Tuning a nanobody against a nuclease domain

The target is a Phage-Barnase-EndoU-ColicinE5/D-RelE like nuclease 3 domain-containing protein from Sulfurimonadaceae, possibly just one domain of it.

Target sequence: MPKQLICDLMKVALSDSRSQDYITFPLHEKCIRRVHAILNLNLTGYQCYIHCNDIRHVYNRHPLDHHYLCYIPDILKNFNRIEKENTTDRRTGKSQLVYKFYKKYNGNVVKLVKVRVHQDKTINLKTLFTIGDEGQ

Starting nanobody: QVQLVESGGGLVQAGGTLKLSCAASGSTSNINVMAWYRQAPGKQRELVASIVFDVKTYYADSVKGRFTISKDNAENTLYLRMNSLKPEDTAVYYCKAIRLGDYEPIDYWGQGTQVTVSS

Structure prediction before any mutation:
């Protein structure tokens, strides 16, 4: 169900460059448990948030990988590896903490980068792309 | 299962025009991406053009303004119209479709059609 909602939002984002639509959906309990166990991060009550602008940014930077956006729910639930990193947001120049989820699909490693927004209780899409063949 | 069959390749002189076709058959629901790739001898396969969700097209810089991708949804057929062909466009051209399966995307490839551009 969240997969189809994301796929539908992608159609909106790519067909109308002015669209400001977004979706939210709750994190699966498995995701919350695993993130807590690995990073000691409590995401209880958090929503996954995806905005058309973020979809368009992914498409423009990663036109070969954007279809993996539909699999964000699976990546969040069944990731092979998760990391956190302090980074600088290139749009704003501000420091932010990002969470990097890695999932393997048919020999491709998909990296999903999310930003936690504590005020809103969301994890927001920053980017998604495949890492070159193996080893990333 | 999805089957992709390319046609329309051949030998053409530089400056010429070709139109490639890719007929898709089988379980074609949930195909969200269709694309043309090409591979010249000794080189890696490269993306030429794609259509995403039937609404967004992409072109490699090397073919922008010369090639046009389109899709006929009634016939489930993807096209590539190639104008102003150059010898460096010589390659095997492959049709690709991506079906968004329940658990992972599934790639389908055609067998390819040879395009040869002579000077």
């Amino acid at each position: 169900m969240p997969k189809q909602l994301i796929c539908d939002l992608m159609k909106v984002a790519l067909s109308d460059s002015r669209s400001q639509d977004y979706i939210t959906f709750p994190l699966h309990e498995k995701c919350i448990r695993r993130v807590h166990a690995i990073l000691n991060l409590n995401l209880t009550g958090y929503q996954c948030y995806i905005h058309c602008n973020d979809i368009r940014h992914v498409y423009n930077r990663h036109p070969l990988d954007h279809h993996y956006l539909c699999y964000i729910p699976d990546i969040l639930k069944n990731f092979n590896r998760i990391e956190k990193e302090n980074t600088t947001d290139r749009r704003t120049g501000k420091s932010q903490l990002v969470y990097k989820f890695y999932k393997k699909y048919n020999g491709n490693v998909v990296k999903l980068v999310k930003v936690r927004v504590h005020q809103d209780k969301t994890i927001n899409l920053k980017t998604l792309f495949t890492i070159g063949d193996e080893g990333q | 299962q999805v089957q992709l069959v390319e046609s329309g390749g051949g030998l053409v002189q530089a400056g010429g025009t070709l139109k490639l076709s890719c007929a898709a058959s089988g379980s074609t629901s949930n195909i969200n991406v269709m694309a043309w790739y090409r591979q010249a001898p000794g080189k890696q396969r490269e993306l030429v053009a794609s259509i995403v969700f039937d609404v967004k097209t992409y072109y490699a810089d090397s073919v922008k303004g010369r090639f046009t991708i389109s899709k006929d949804n009634a016939e489930n057929t993807l096209y590539l119209r190639m104008n102003s062909l150059k010898p460096e466009d010589t390659a095997v051209y492959y049709c690709k479709a991506i079906r968004l399966g329940d658990y992972e995307p599934i790639d389908y490839w055609g067998q390819g059609t040879q395009v040869t551009v002579s000077s």

The site is mostly helical, taking in target residues from Lys3 to Ser15 and from Tyr59 to Tyr71, plus Tyr105 and Asn106. The nanobody meets it mainly through its CDR2 (around positions 52–58) and CDR3 (around 98–105) loops. Numbering is sequential along each chain, with no antibody scheme.

Every structure here, and every gain, loss or tie, is computed rather than measured. Each trial alters the baseline, the best design so far. Swapped residues are always the binder's, and the residues they touch are the target's.

Trial 1. Gly101 hydrogen-bonds through its backbone to Lys3 and Tyr71, which Asp102 only grazes. What would you expect G101P with D102T to do to binding?

Prediction: Probably weaken it. Pro101 keeps the Tyr71 bond but loses the one to Lys3, which may be the cost in this setting. Thr102 stays peripheral.

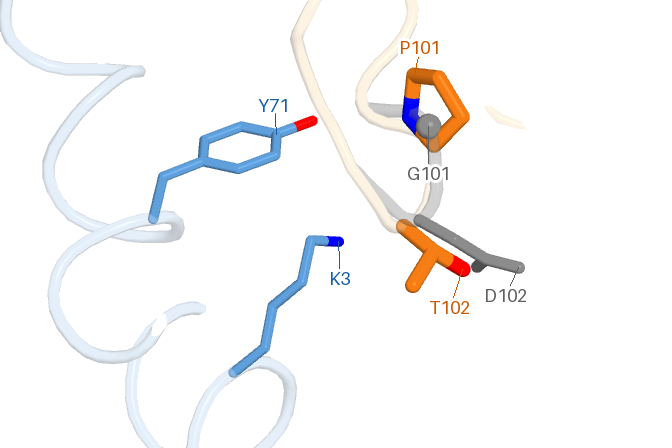
G101P and D102T by target Lys3 and Tyr71, with old side chains gray, new ones orange and target residues blue. Only one of the repeated predictions is pictured each time, with dashes for its possible hydrogen bonds; the text counts only contacts that most of the models share.

Trial 2. Thr57 grazes Tyr59, Asp102 grazes Lys3 and Tyr71, and Glu104 bonds to Tyr71 through its backbone and rests on Tyr105. How would T57R, D102Y and E104D change engagement?

Prediction: They weaken it. Arg57 finds no steady partner, while Tyr102 and Asp104 repeat the old contacts, leaving the decline largely unexplained.

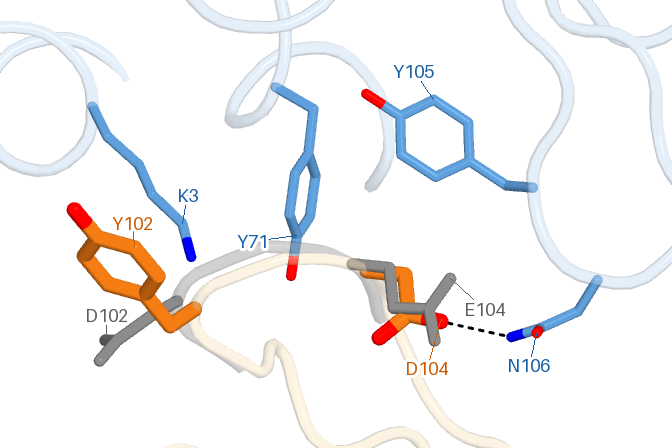
E104D and D102Y by target Lys3, Tyr71, Tyr105 and Asn106.

Trial 3. Phe53 lies against Met10 and Lys11, and Gly101 bonds to Lys3 and Tyr71. Is the F53K, G101Y variant a stronger binder?

Prediction: No, much weaker, and no reliable complex emerges. Lysine may be repelled by target Lys11, and tyrosine may crowd the turn at 101.

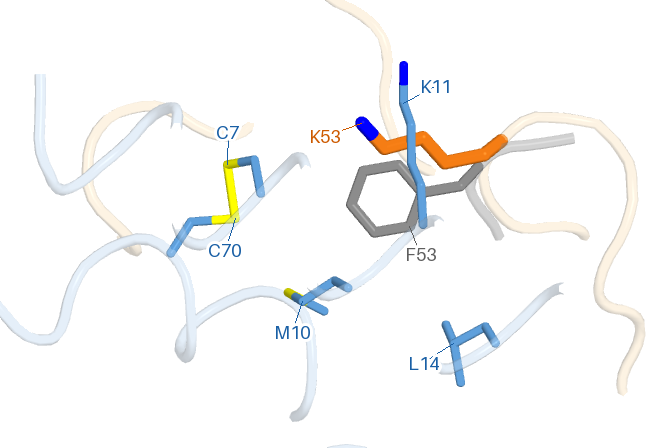
F53K, overlaid on the earlier pose, by target Cys7, Met10, Lys11 and Leu14.

Trial 4. Thr57 and Tyr58 brush target Tyr59, and Tyr58 also Pro63. Pro105 nestles against His67, Tyr68 and Tyr71, with a backbone bond to Asn106. Do T57V, Y58E and P105I help or harm binding?

Prediction: They harm it badly, leaving the placement uncertain. Pro105 has the most contact to lose, and its compact ring probably suits those aromatic neighbours.

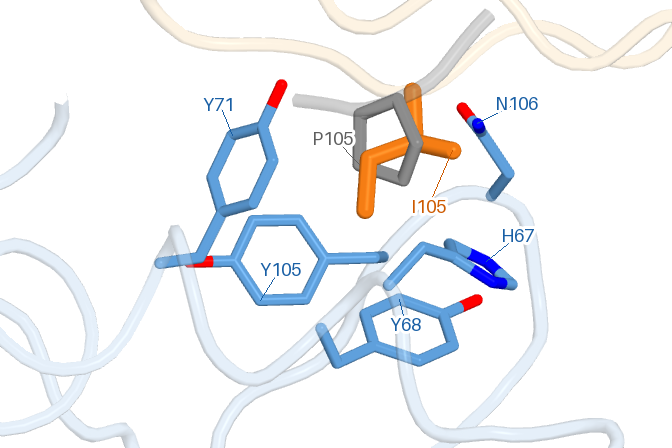
P105I by target His67, Tyr68, Tyr71, Tyr105 and Asn106.

Trial 5. Phe53 covers Met10 and Lys11, while Glu104 meets Tyr71 and Tyr105. Should F53M with E104F be a priority to make?

Prediction: No, binding falls. Both new residues keep those partners, but binder Val55 loses Ser15. Flexible methionine may brace CDR2 less well than a flat ring.

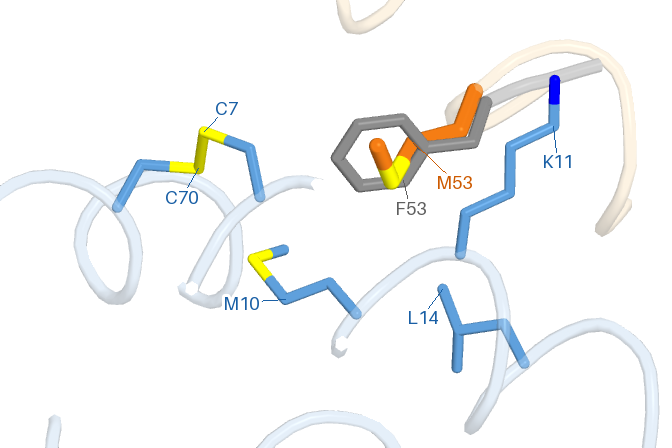
F53M by target Cys7, Met10, Lys11 and Leu14.

Trial 6. Val33, in CDR1, skims His66 and His67, Tyr58 skims Tyr59 and Pro63, and Ile98 presses on His67. What might V33N, Y58K and I98H do to binding?

Prediction: Probably weaken it greatly. The model cannot settle on a pose. All three add polarity where the target may prefer nonpolar cover.

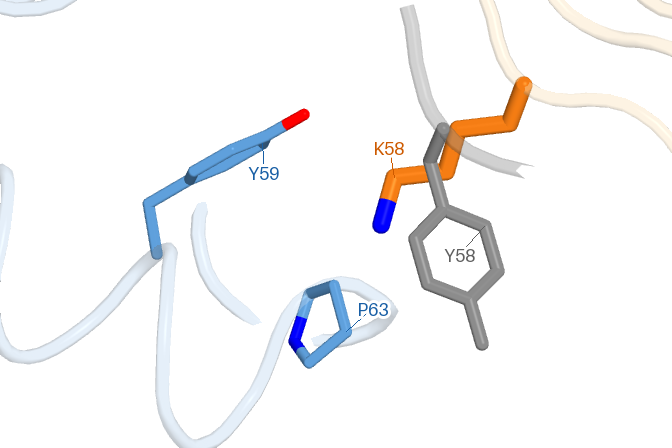
Y58K by target Tyr59 and Pro63.

Trial 7. Val33 lightly touches His66 and His67, as Thr57 does Tyr59 and Asp102 does Lys3 and Tyr71. How would V33I, T57S and D102T change engagement?

Prediction: They strengthen it, and all three enter the baseline. Ile33 packs against His67, while binder Tyr37 gains Leu64 and binder Val52 gains Leu14. Ser57 and Thr102 remain marginal. Isoleucine's extra carbon plausibly fills a gap, though its share is not isolated.

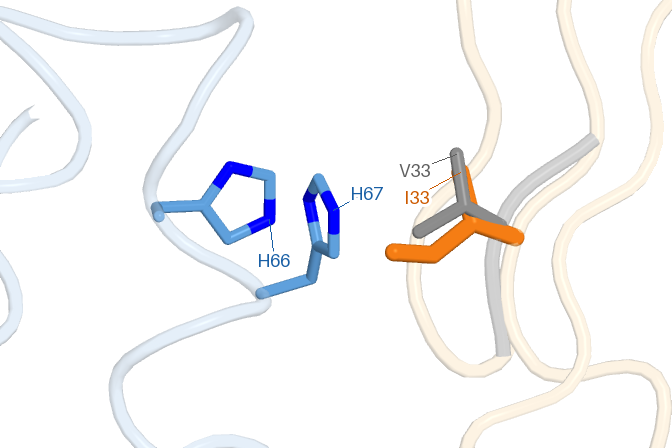
V33I by target His66 and His67.

Trial 8. Thr102 grazes Lys3 and Tyr71, and Tyr103 grazes Tyr71, Asp74 and Tyr105. Is the T102L, Y103L variant a stronger binder?

Prediction: No, it binds about as well, so the baseline stays. Both leucines make the same glancing contacts, probably too exposed for their greasiness to pay.

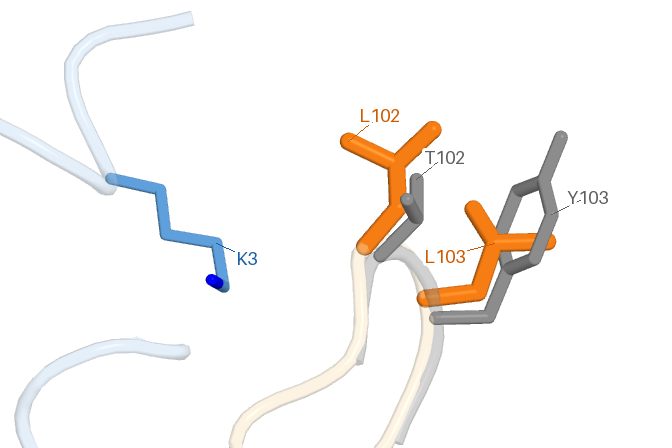
Y103L and T102L by target Lys3.

Trial 9. Ser57 brushes Tyr59, Ile98 sits on His67, and Pro105 sits among His67, Tyr68 and Tyr71. Do S57F, I98T and P105L help or harm?

Prediction: They harm binding severely, and no dependable pose remains. Two residues on His67 change together, possibly undoing a close fit.

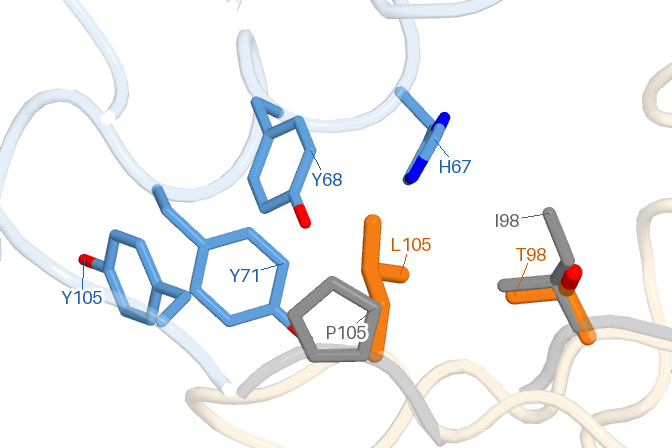
P105L and I98T, overlaid on the earlier pose, by target His67, Tyr68, Tyr71 and Tyr105.

Trial 10. In this baseline Phe53 covers Cys7, Met10 and Lys11, Tyr58 rests on Pro63, and Tyr103 skims Tyr71, Asp74 and Tyr105. Should F53Y, Y58L and Y103F be prioritized?

Prediction: No, binding drops. Leu58 and Phe103 keep the old contacts, but Tyr53 loses Cys7. Binder Tyr37 lets go of Leu64, and binder Val52 and Lys56 of Leu14. The added hydroxyl may sit poorly in a nonpolar patch and shift CDR2.

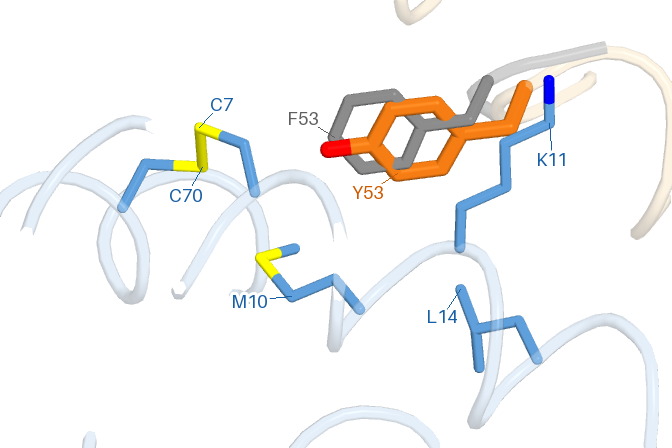
F53Y by target Cys7, Met10, Lys11 and Leu14.

Trial 11. Phe53 covers Cys7, Met10 and Lys11, Glu104 meets Tyr71 and Tyr105, and Pro105 meets His67, Tyr68, Tyr71 and Asn106. What would you expect from F53P, E104P and P105I?

Prediction: Probably far weaker binding, with no trustworthy pose. Moving prolines around could distort both loops, and the ring at 53 is no longer aromatic.

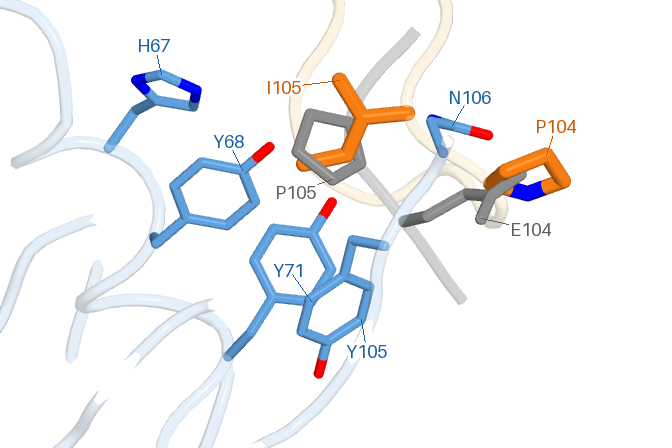
P105I and E104P, overlaid on the earlier pose, by target His67, Tyr68, Tyr71 and Tyr105.

Trial 12. Thr102 skims Lys3 and Tyr71, Glu104 bonds to Tyr71, and Pro105 lies against the aromatic cluster around Tyr68. How would T102K, E104Q and P105D change engagement?

Prediction: They weaken it sharply, and the placement becomes unreliable. Aspartate would bury a charge among rings, and Lys102 may repel target Lys3.

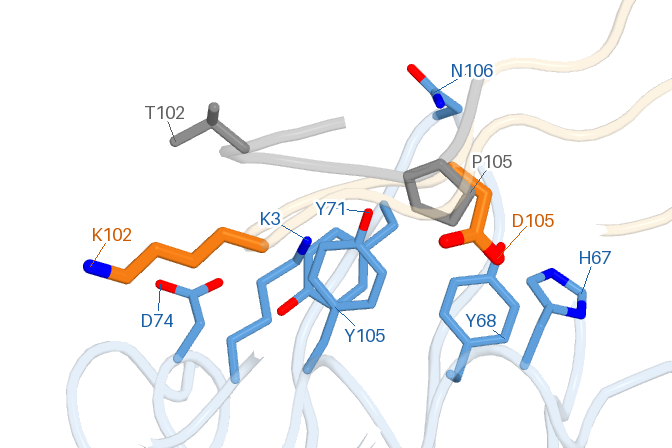
P105D and T102K, overlaid on the earlier pose, by target Lys3, His67, Tyr68 and Tyr71.

Trial 13. Tyr58 rests on Pro63, Gly101 bonds to Lys3 and Tyr71, and Tyr103 grazes Tyr71, Asp74 and Tyr105. Is the Y58I, G101P, Y103D variant a stronger binder?

Prediction: Yes, and it becomes the baseline. Ile58 and binder Val52 pack against target Tyr59, and Pro101 against Lys3, Gln4 and Cys7. Backbone bonds now link Thr102 to Lys3 and Tyr71, and Asp103 to Lys3. These apparently outweigh the binder's lost contacts: Tyr37 with Leu64, Val52 with Leu14, and Leu100 with Lys3. G101P was part of a loss in trial 1, so its value probably depends on its neighbours.

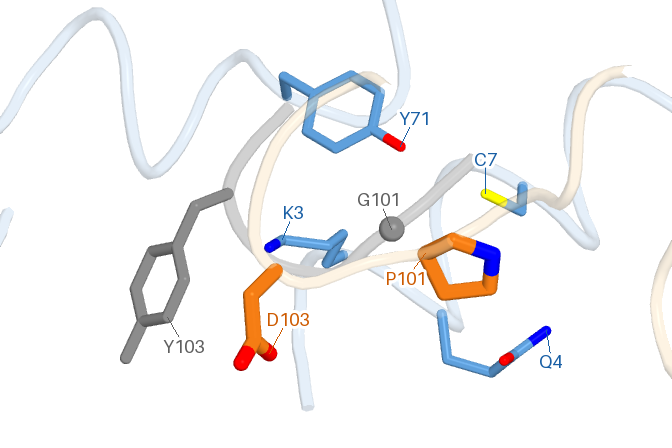
G101P and Y103D, with the old binder overlaid on the new pose, by target Lys3, Gln4, Cys7 and Tyr71.

Trial 14. Ser57 has no steady partner, Pro101 lies on Lys3, Gln4 and Cys7, and Asp103 bonds to Lys3. Do S57T, P101S and D103P help or harm?

Prediction: They harm binding. Ser101 bonds to Lys3 and Tyr71, and binder Leu100 regains its Lys3 bond, but Thr57 and Pro103 only graze the target. Binder Phe53 loses Lys11, and Leu100 loses Cys70. The restored bonds seem not to repay the lost packing and the lost backbone bonds at 102 and 103.

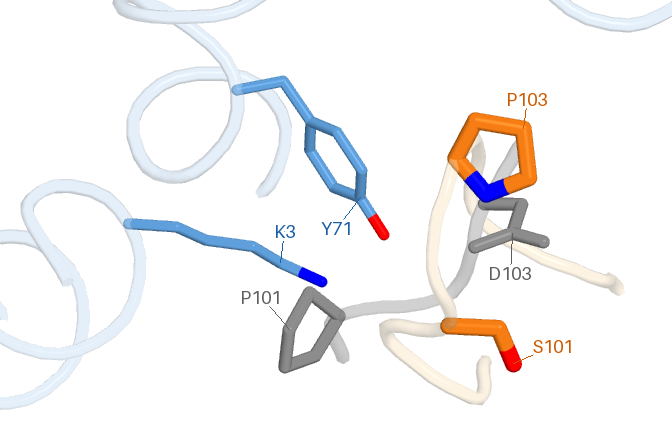
P101S and D103P, with the old binder overlaid on the new pose, by target Lys3 and Tyr71.

Trial 15. Val55 touches Leu14 and Ser15, Lys56 lies along Leu14 and Tyr59, and Arg99 skims Tyr71. Should V55T, K56R and R99D be prioritized?

Prediction: No, binding falls steeply, with no credible pose. Threonine brings a hydroxyl to greasy Leu14, though bulkier arginine or the charge reversal could also be responsible.

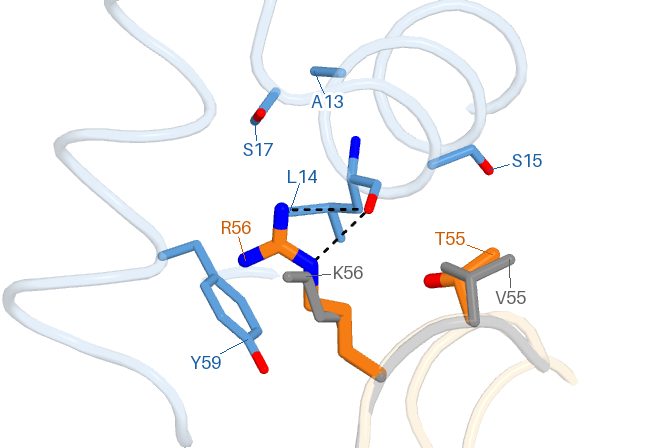
K56R and V55T by target Leu14, Ser15 and Tyr59.

Trial 16. Ile33 presses on His67, Leu100 on His67, Cys70 and Tyr71, and Pro101 on Lys3, Gln4 and Cys7. What would I33Q, L100Y and P101N do to binding?

Prediction: Probably weaken it greatly. The complex is no longer well defined, perhaps because three snug nonpolar residues all become larger or more polar.

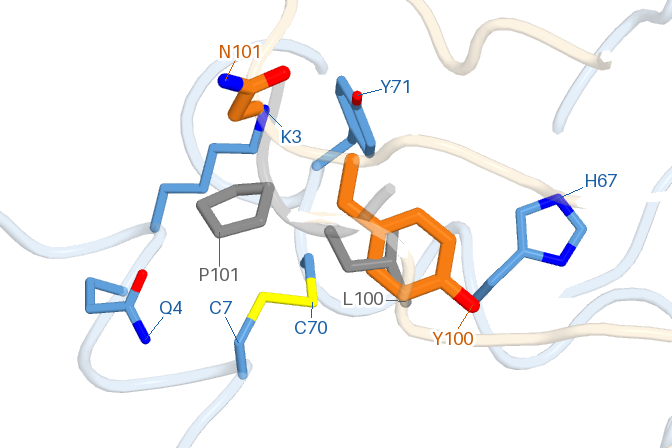
L100Y and P101N by target Lys3, Gln4, Cys7, His67, Cys70 and Tyr71.

Trial 17. Arg99 skims Tyr71, and Asp107 has no steady partner. How would R99P with D107S change engagement?

Prediction: They strengthen it, and both join the baseline. Pro99 still only skims Tyr71 and Ser107 stays clear, so contacts do not explain the gain. Proline may stiffen CDR3 in a useful shape.

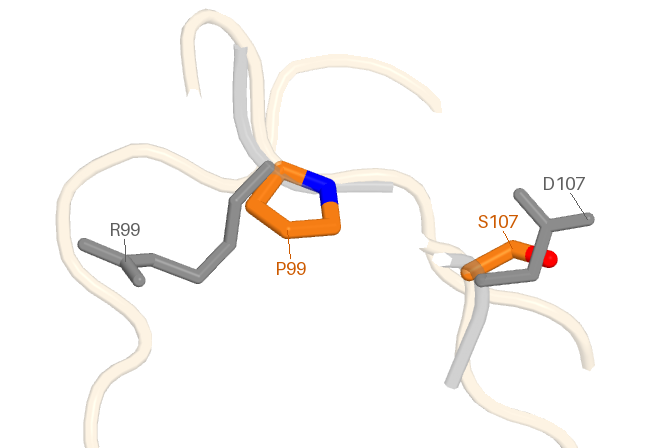
R99P and D107S, with no target residue close enough to draw.

Trial 18. Val55 touches Leu14 and Ser15, and Ile98 touches His67. Thr102 bonds to Lys3 and Tyr71 through its backbone and makes a further hydrogen bond to Tyr71. Is the V55D, I98L, T102Y variant a stronger binder?

Prediction: No, far weaker, with no convincing pose. A charge beside Leu14, altered branching against His67 or the loss of threonine's small polar side chain could each contribute.

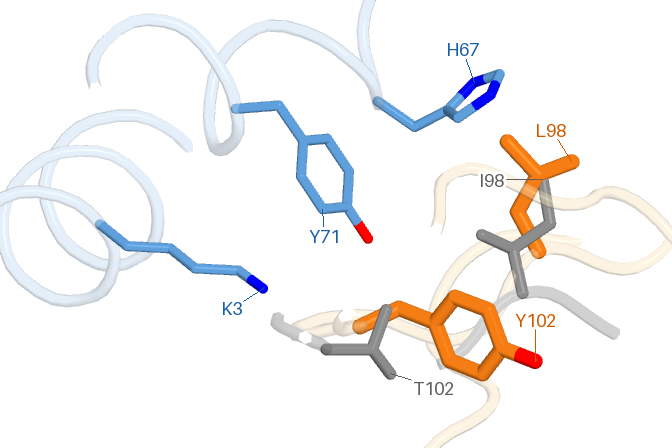
T102Y and I98L by target Lys3, His67 and Tyr71.

The best design comes from trial 17 and carries V33I, T57S, Y58I, R99P, G101P, D102T, Y103D and D107S. Its modelled interface is confident, and it is predicted to bind far better than the start.

Final nanobody: QVQLVESGGGLVQAGGTLKLSCAASGSTSNINIMAWYRQAPGKQRELVASIVFDVKSIYADSVKGRFTISKDNAENTLYLRMNSLKPEDTAVYYCKAIPLPTDEPISYWGQGTQVTVSS

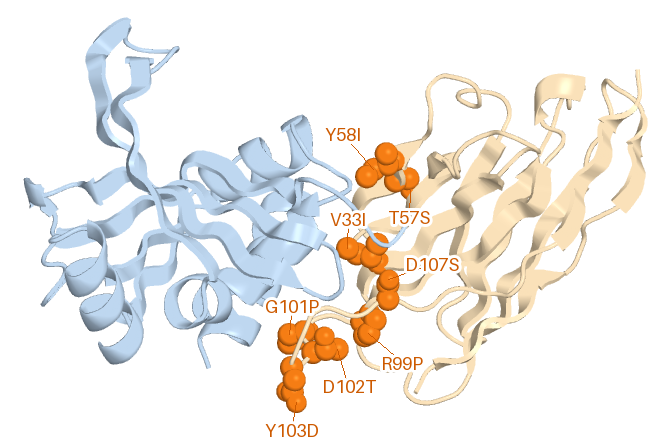
The final complex, target pale blue and binder pale orange, with side chains that differ from the start as orange spheres.

Because swaps come in groups, what this target wants is inferred from patterns. The predictions favor compact nonpolar cover for target His67, Tyr68 and Tyr71, supplied by binder Ile33, Ile98, Leu100 and Pro105. In CDR2 they favor Phe53 on target Met10 and Lys11, Val55 and Lys56 on target Leu14, and Val52 and Ile58 on target Tyr59. In CDR3 they favor Pro101 against the target's first helix, together with Thr102 and Asp103, whose backbones bond to target Lys3. Pro99 with Ser107 may support that loop.

The predictions discourage polar or charged replacements on the nonpolar patches, and extra grease at 102 and 103 brings no predicted gain. Every trial that replaces binder Phe53, Val55, Ile98, Glu104 or Pro105 is predicted to lose ground, even with similar side chains, so these look best left alone.